# Antibody Fv edits against an ArnR1-like winged helix-turn-helix protein

The target is an ArnR1-like winged helix-turn-helix domain-containing protein from unclassified Candidatus Bathyarchaeota.

Target sequence: MSARRSKYQTSMQILRTIKEGRSSLVDIIESSYLNQKKAKEVIDQLVSQGFLEQDYNERGQLADSYGVTKKGDKTLSEFEKVEALLKEHAPEMLQTQQS

Starting Fv, numbered sequentially along each chain: VH: QVQLQQSGADLVRPGASVKLSCTASGFTYTSYFMHWVKQRPEQGLEWIGRIAPKDGDTKYAPKFQDKATLTADTSSNTAYLQLSSLTSEDTAVYYCGRNSLLSSWGQGTTLTVSS VL: DIVMTQSQKLMSTSVGDRVSITCKASQIVEEFVAWYQQKPGQSPKPLIYLASRRFTGVPDRFTGSGSGTDFTLTINNVQSDDLADYFCLQTYNDILTFGAGTKLELK

Predicted complex (target, then binder):
Amino acid sequence: MSARRSKYQTSMQILRTIKEGRSSLVDIIESSYLNQKKAKEVIDQLVSQGFLEQDYNERGQLADSYGVTKKGDKTLSEFEKVEALLKEHAPEMLQTQQS
Amino acid sequence: QVQLQQSGADLVRPGASVKLSCTASGFTYTSYFMHWVKQRPEQGLEWIGRIAPKDGDTKYAPKFQDKATLTADTSSNTAYLQLSSLTSEDTAVYYCGRNSLLSSWGQGTTLTVSS
Amino acid sequence: DIVMTQSQKLMSTSVGDRVSITCKASQIVEEFVAWYQQKPGQSPKPLIYLASRRFTGVPDRFTGSGSGTDFTLTINNVQSDDLADYFCLQTYNDILTFGAGTKLELK
Repeated sequence: MSARRSKYQTSMQILRTIKEGRSSLVDIIESSYLNQKKAKEVIDQLVSQGFLEQDYNERGQLADSYGVTKKGDKTLSEFEKVEALLKEHAPEMLQTQQS
Repeated sequence: QVQLQQSGADLVRPGASVKLSCTASGFTYTSYFMHWVKQRPEQGLEWIGRIAPKDGDTKYAPKFQDKATLTADTSSNTAYLQLSSLTSEDTAVYYCGRNSLLSSWGQGTTLTVSS
Repeated sequence: DIVMTQSQKLMSTSVGDRVSITCKASQIVEEFVAWYQQKPGQSPKPLIYLASRRFTGVPDRFTGSGSGTDFTLTINNVQSDDLADYFCLQTYNDILTFGAGTKLELK
């Protein structure tokens, strides 16, 4: 991921990462292109806002892995629709660095 | 099977420059920061900086801003550490590592600066 | 820069003991501390991240604790394979800093 993403682009990429099967806290932090503090803050915020939920282990304790909620999945789906339209009609509005 | 393969040991004279390499396999190279760490026997481990291979964005420890230059080549999955104006203080083992958790490390490259 | 201080440079222990290695940050770093093990001639190996979470494959006898400025790596039932250097690392901000290390050796 580019280091010059907007806050909401970063959040949606985290949701996408988890949906693609990289759902452990380690995987999310490692692939976020954020420092650990910032990554943890974004993850905690997404949990607080109801976009992510933290898994529980077999002993009923919180695990170090996450799932995307129905709210998160719906939001990501709408974000991707808007993103696709912008790529087609006004790619400069995505405000990302050249690769 | 994340692997980070570093270039071999190097012996250089003071005042020269050197470019060390770290070639990655077993993961999507453009998804992760690549970090560099210096180790001298009496000085321990020092973080040099990191690069985002996708767009070349870098961050350096203040101590290394005028010493080190990080680059990356996504076509060869290789990160580079260039060290300039070498002195005996640059004699060390240099490691590359994947992301801020440093969950995977290369084998290290020994650099010796000697007259 | 955030300074990470490991006040014990060398610790002597016996197989089967419980050892605690400490690390103190010069400012609050919350839980953003990691621990690494390094044996002679080898690259550092990850043990702990986020102060208390073990990396995959790290034995249960390694535990991390602490928050804020004071952090501890505890090794229960020390084995000869645990004789190594141990480093803390703060990951609180964009500039990472290591502690100077603690060498663990047999009495």

All structures and effects on binding are computed predictions, not measurements.

## 1. VH Y32H and K54E

Variant VH Y32H with K54E gives roughly the same predicted affinity as the starting design. In CDR-H1, His32 lies against target Glu30 and Ser31 as the tyrosine does, and adds a hydrogen bond to that glutamate's backbone. In CDR-H2, Lys54 only grazes target Tyr33, whereas Glu54 rests on target Met1 and bonds to its backbone.

VH Asp57 gains a salt bridge to target Arg4, but packing is lost between VH Leu101 and target Glu30, and between VL Arg53 and target Leu25. These changes may cancel. The starting design remains the template, the best design so far and the base for the next variant.

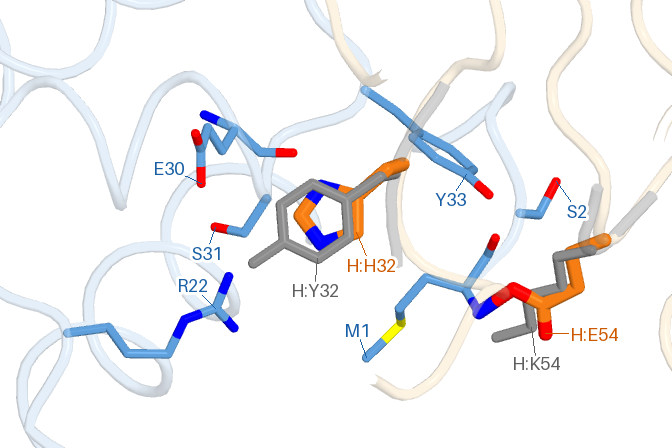
VH Y32H and K54E near target Met1, Glu30, Ser31 and Tyr33, with old side chains gray, new ones orange and target residues blue. These views use one predicted model apiece and draw its polar contacts as dashes; the description keeps to bonds found in a majority of the models.

## 2. VL F32Y and T91G

With VL F32Y and T91G, predicted target binding is enhanced. Tyr32 in CDR-L1 keeps the phenylalanine's packing against target Gln36, Lys37 and Lys40. In CDR-L3, Gly91 gives up the threonine's hydrogen bond and packing with target Gln36, while VL Leu50 gains contact with target Lys40.

The lost bond is evidently affordable, perhaps because removing a branched side chain lets the neighbors settle closer. Neither edit can be credited alone, and both enter the template.

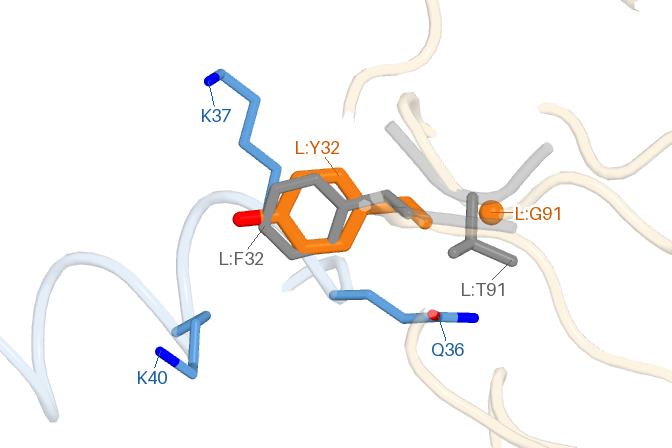
VL F32Y and T91G beside target Gln36, Lys37 and Lys40.

## 3. VH F33Y and VL L50A

The variant with VH F33Y and VL L50A is predicted to bind far less strongly than the template. In the template, Phe33 of CDR-H1 sits against target Tyr33, and Leu50 of CDR-L2 meets target Leu25 and Lys40. The variant has no reliable placement, so its contacts are unknown. Alanine probably leaves a nonpolar gap, and the added hydroxyl may crowd the aromatic pairing. Both edits are dropped.

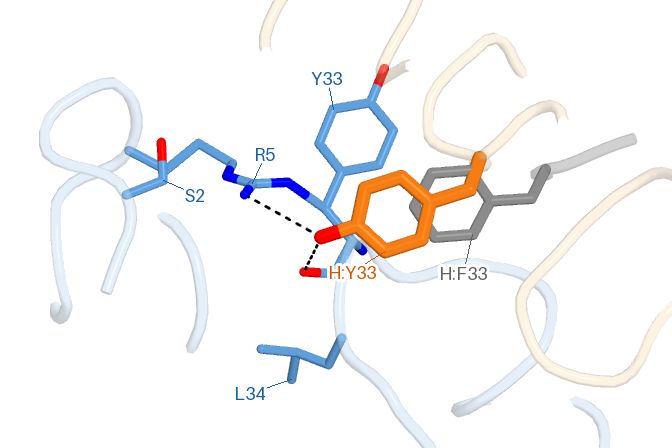
VH F33Y with target Ser2, Arg5, Tyr33 and Leu34.

## 4. VH S100A and VL G91T

There is reason to expect that VH S100A with VL G91T makes binding weaker. Ser100 in CDR-H3 bonds through its backbone to target Gln36, whereas Ala100 has no consistent contact. The restored VL Thr91 regains its hydrogen bond and packing with that glutamine, and VH Tyr32 adds a backbone bond to target Tyr33.

Holding target Gln36 from the CDR-H3 backbone may suit this site better than reaching it with a VL side chain, though the two effects cannot be separated. The template stands.

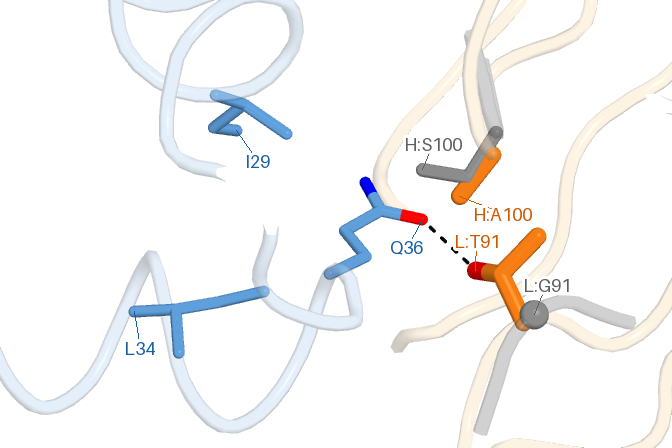
VL G91T and VH S100A near target Ile29, Leu34 and Gln36.

## 5. VH F33V and VL G91H

For the binder carrying VH F33V and VL G91H, predicted association is strongly disfavored relative to the template. No dependable bound structure emerges. Valine lacks the ring that VH Phe33 lays against target Tyr33, and histidine adds bulk where VL Gly91 just brushes target Gln36 and Lys37. A gap at one site or crowding at the other could explain the result. Neither edit is kept.

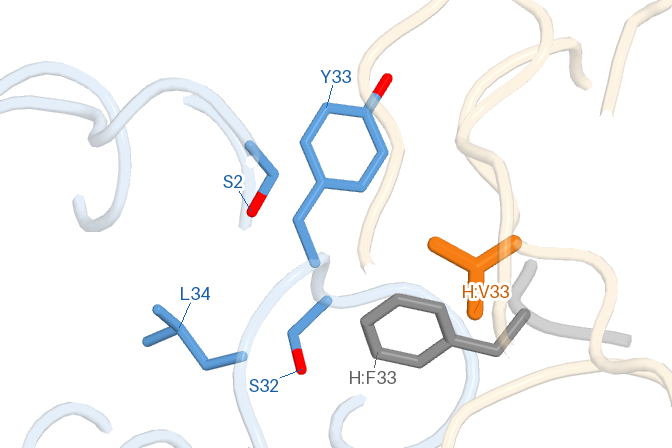
VH F33V with target Ser2, Ser32, Tyr33 and Leu34.

## 6. VH R98Q and L101Y

With VH R98Q and L101Y, the modelled grip on the target is much looser than before. Both positions lie in CDR-H3, where Arg98 forms a salt bridge with target Glu30 and Leu101 nestles among target Val26, Ile29, Glu30 and Gln36. The variant's own contacts are uncertain, but glutamine removes the complementary charge, and tyrosine may be too large for the leucine's niche. The template is unchanged.

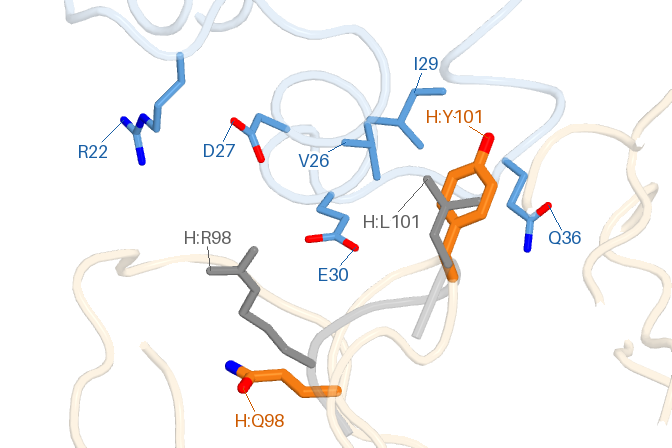
VH R98Q and L101Y near target Val26, Ile29, Glu30 and Gln36.

## 7. VH S100G and VL Y92V

Variant VH S100G with VL Y92V gives a gain in predicted affinity. VH Gly100 keeps the backbone hydrogen bond to target Gln36 that alanine loses in variant 4. Val92 in CDR-L3 still touches target Lys37, and VL Glu30 now packs against that lysine too.

Glycine may let the loop bend more easily, and the smaller valine may open room around the lysine, although their separate contributions are unknown. Both edits join the template.

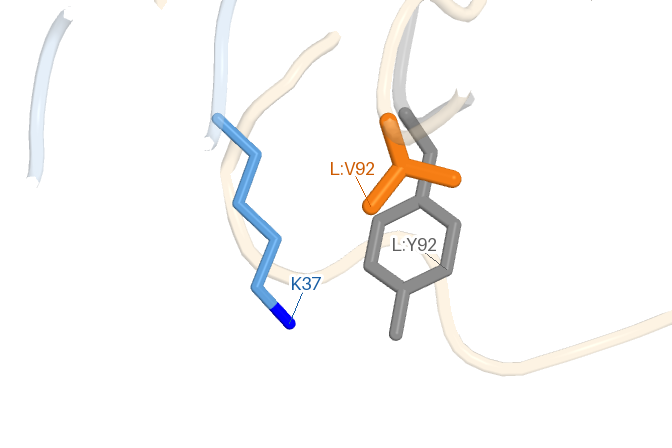
VL Y92V beside target Lys37.

## 8. VH L101E and VL Y49L

With VH L101E and VL Y49L, predicted target binding is greatly diminished. In the template, VH Leu101 covers a patch that includes target Val26 and Ile29. Framework residue VL Tyr49 rests on target Leu25 and Val26 and hydrogen-bonds to target Asp64.

The variant cannot be placed with confidence. Glutamate would put a negative charge on a nonpolar surface next to target Glu30, and leucine supplies neither the tyrosine's ring nor its hydroxyl. Either could be responsible, and both are discarded.

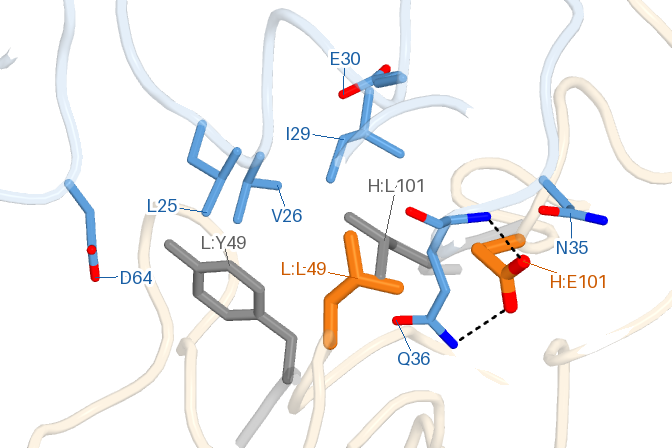
VH L101E and VL Y49L near target Leu25, Val26, Ile29, Glu30 and Asp64.

## 9. VL Y32Q and Y49E

The VL Y32Q and Y49E variant seems, in the prediction, to bind far less strongly than the template. It loses the ring lying across target Gln36, Lys37 and Lys40 as well as the ring on target Leu25 and Val26, and its bound position is unresolved. Flexible polar side chains probably replace these flat surfaces poorly, and VL Glu49 may also repel target Asp64. The template keeps both tyrosines.

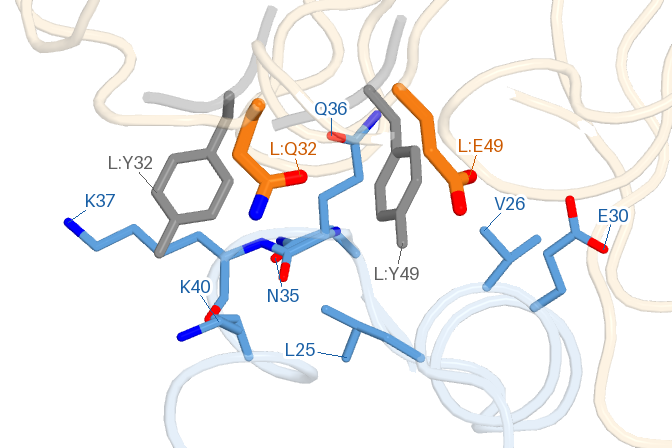
VL Y32Q and Y49E laid onto the template's pose, with target Leu25, Val26, Gln36, Lys37 and Lys40.

## 10. VL V92W and D94M

VL V92W with D94M is expected to make binding much weaker. In the template's CDR-L3, Val92 contacts target Lys37 and Asp94 hydrogen-bonds to target Asn35, but the variant yields no trustworthy complex. VL position 92 accepts both tyrosine and valine, though tryptophan may exceed the available space. Methionine cannot reproduce the carboxylate's hydrogen bonding. Neither edit is carried forward.

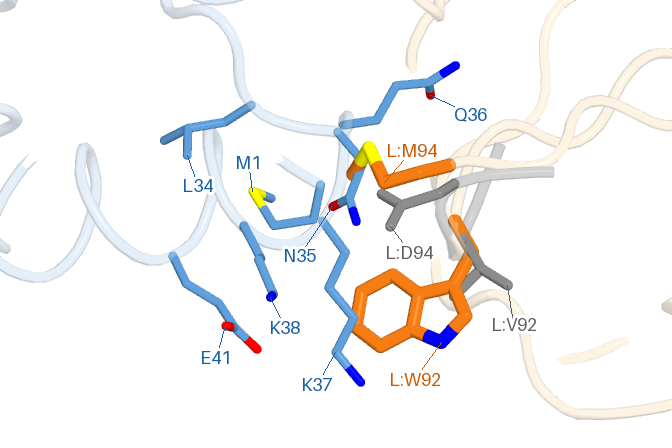
VL V92W and D94M laid onto the template's pose, with target Asn35, Gln36, Lys37 and Lys38.

## 11. VL F55L

For the binder carrying VL F55L, predicted association is favored over the template. Leu55 in CDR-L2 packs against target Val26 just as phenylalanine does, and the contact changes appear in CDR-H3. VH Asn99 gains hydrogen bonds to the backbone of target Ile29 and Leu34, VH Gly100 loses its bond to target Gln36, and VH Leu101 releases target Val26 and Ile29.

The gain belongs to this single edit, but such mixed changes do not clearly explain it. A smaller aliphatic side chain may simply fit the valine better. F55L enters the template.

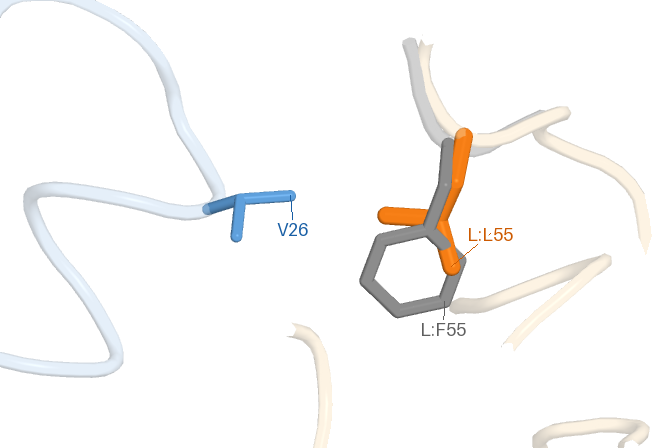
VL F55L beside target Val26.

## 12. VH T28W and D55F

With VH T28W and D55F, the predicted grip is much looser than before. Position 28 in CDR-H1 makes no lasting contact with either side chain. In CDR-H2, Asp55 lightly touches target Met1 and Ser2, whereas Phe55 packs against target Tyr33, as VH Ser31 now does.

Meanwhile, VH Thr30 loses its backbone bond to target Tyr33, VH Tyr32 leaves target Ser31, and VH Asp57 leaves target Met1. The new ring may disturb an existing good fit, though a cost from tryptophan cannot be excluded. The template stands.

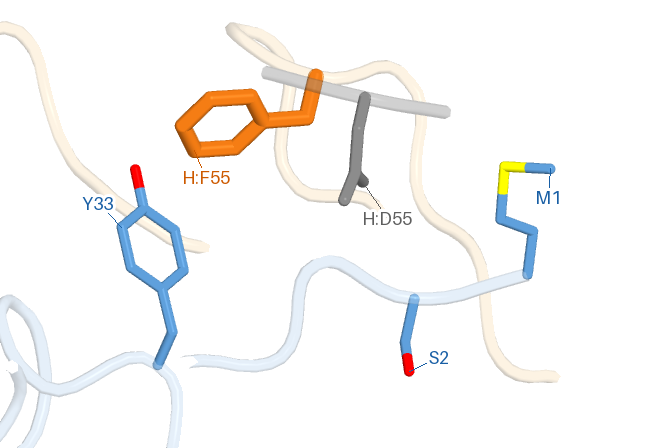
VH D55F with target Met1, Ser2 and Tyr33.

## 13. VH S103T

Variant VH S103T gives a loss in predicted affinity. Ser103 in CDR-H3 hydrogen-bonds to target Glu30 through both backbone and side chain. Threonine keeps the side-chain bond and adds packing, but loses the backbone bond. VH Asn99 trades its bond to the backbone of target Leu34 for one to that of target Glu30, and VH Leu101 regains target Val26 and Ile29.

The extra methyl group probably shifts the loop at a cost that the added packing does not repay. Serine stays.

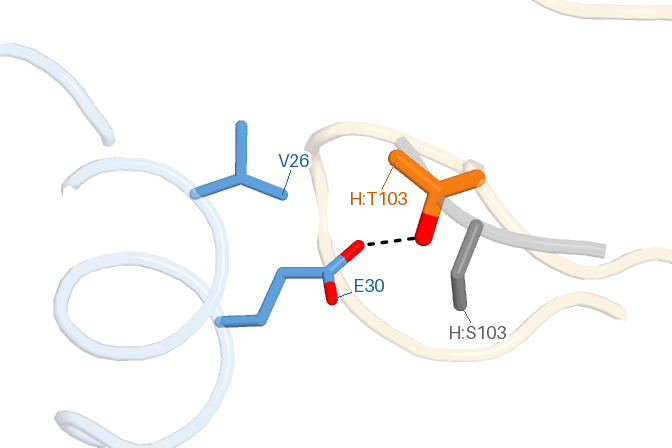
VH S103T near target Val26 and Glu30.

## 14. VH Y32F and S103N

With VH Y32F and S103N, computed target binding is sharply diminished. VH Phe32 retains the tyrosine's contact with target Glu30 but not with target Ser31. VH Asn103 bonds to the glutamate through its side chain, yet lacks the backbone bond, as threonine does. VH Arg98 gains packing on the same residue.

This again suggests that serine's small size matters, although the missing tyrosine hydroxyl may contribute. Both edits are dropped.

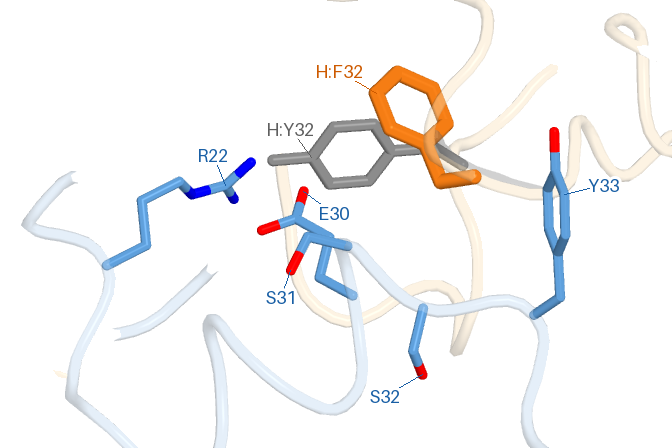
VH Y32F with target Arg22, Glu30, Ser31, Ser32 and Tyr33.

## 15. VH S31N and N99G

The VH S31N and N99G variant is predicted to bind more strongly than the template. Asn31 in CDR-H1 makes only glancing contacts, like the serine, now extending to target Gln13 and Arg22. Gly99 in CDR-H3 gives up the asparagine's bonds to the backbone of target Ile29 and Leu34 and most of its contact with target Glu30.

In exchange, the VH Gly100 backbone bonds to target Glu30 and Gln36, and VH Leu101 returns to target Val26. Elsewhere, VH Asp57 loses target Met1 and VL Tyr49 loses its bond to target Asp64. Adjacent glycines may let the loop wrap the glutamate more closely, but neither edit is tested alone. Both are kept.

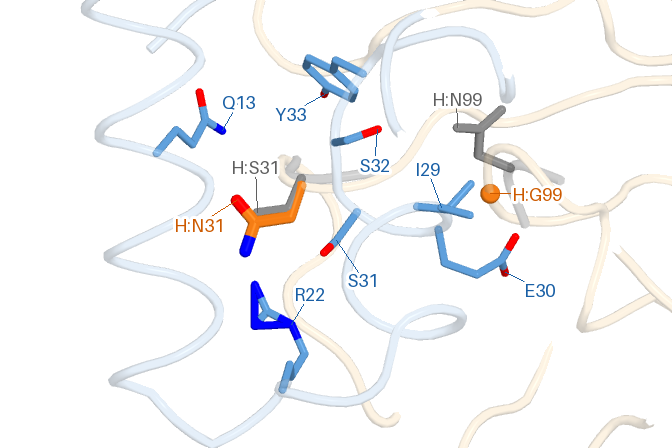
VH S31N and N99G near target Gln13, Arg22, Ile29, Glu30 and Tyr33.

## Final design and target preferences

Variant 15 is the best overall, with far stronger predicted binding than the start and a confidently modelled interface. It carries VH S31N, N99G and S100G, and VL F32Y, F55L, T91G and Y92V.

Final sequence: VH: QVQLQQSGADLVRPGASVKLSCTASGFTYTNYFMHWVKQRPEQGLEWIGRIAPKDGDTKYAPKFQDKATLTADTSSNTAYLQLSSLTSEDTAVYYCGRGGLLSSWGQGTTLTVSS VL: DIVMTQSQKLMSTSVGDRVSITCKASQIVEEYVAWYQQKPGQSPKPLIYLASRRLTGVPDRFTGSGSGTDFTLTINNVQSDDLADYFCLQGVNDILTFGAGTKLELK

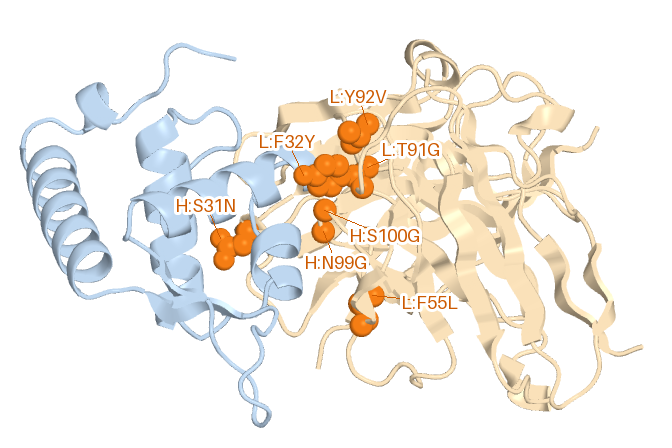
The final complex, with the target pale blue, the binder pale orange and side chains that differ from the start as orange spheres.

The predictions favor a CDR-H3 that surrounds target Glu30, with a positive charge at VH Arg98, backbone hydrogen bonds from VH Gly100 through Ser103, and that serine's small hydroxyl side chain. Glycine at VH 99, VH 100 and VL 91 accompanies gains, always alongside another edit, suggesting that room and flexibility matter more there than side-chain bonds.

Around this core, they favor aromatic rings at VH 32 for target Glu30 and Ser31, VH 33 for target Tyr33, VL 32 for target Gln36, Lys37 and Lys40, and VL 49 for target Leu25 and Val26. Moderate aliphatic side chains suit VH 101 and VL 50, 55 and 92. At the rim, VL Glu30, VL Arg53 and VH Asp57 complement the charges of target Lys37, Asp64 and Arg4, though none is varied, and VL Asp94 bonds to target Asn35.

The predictions disfavor enlarging VH Ser103. On the less direct evidence of paired edits, they also argue against removing the interface rings or the charge of VH Arg98, putting an acid at VH 101 or VL 49, and adding bulky rings at VH 55, VH 101, VL 91 or VL 92.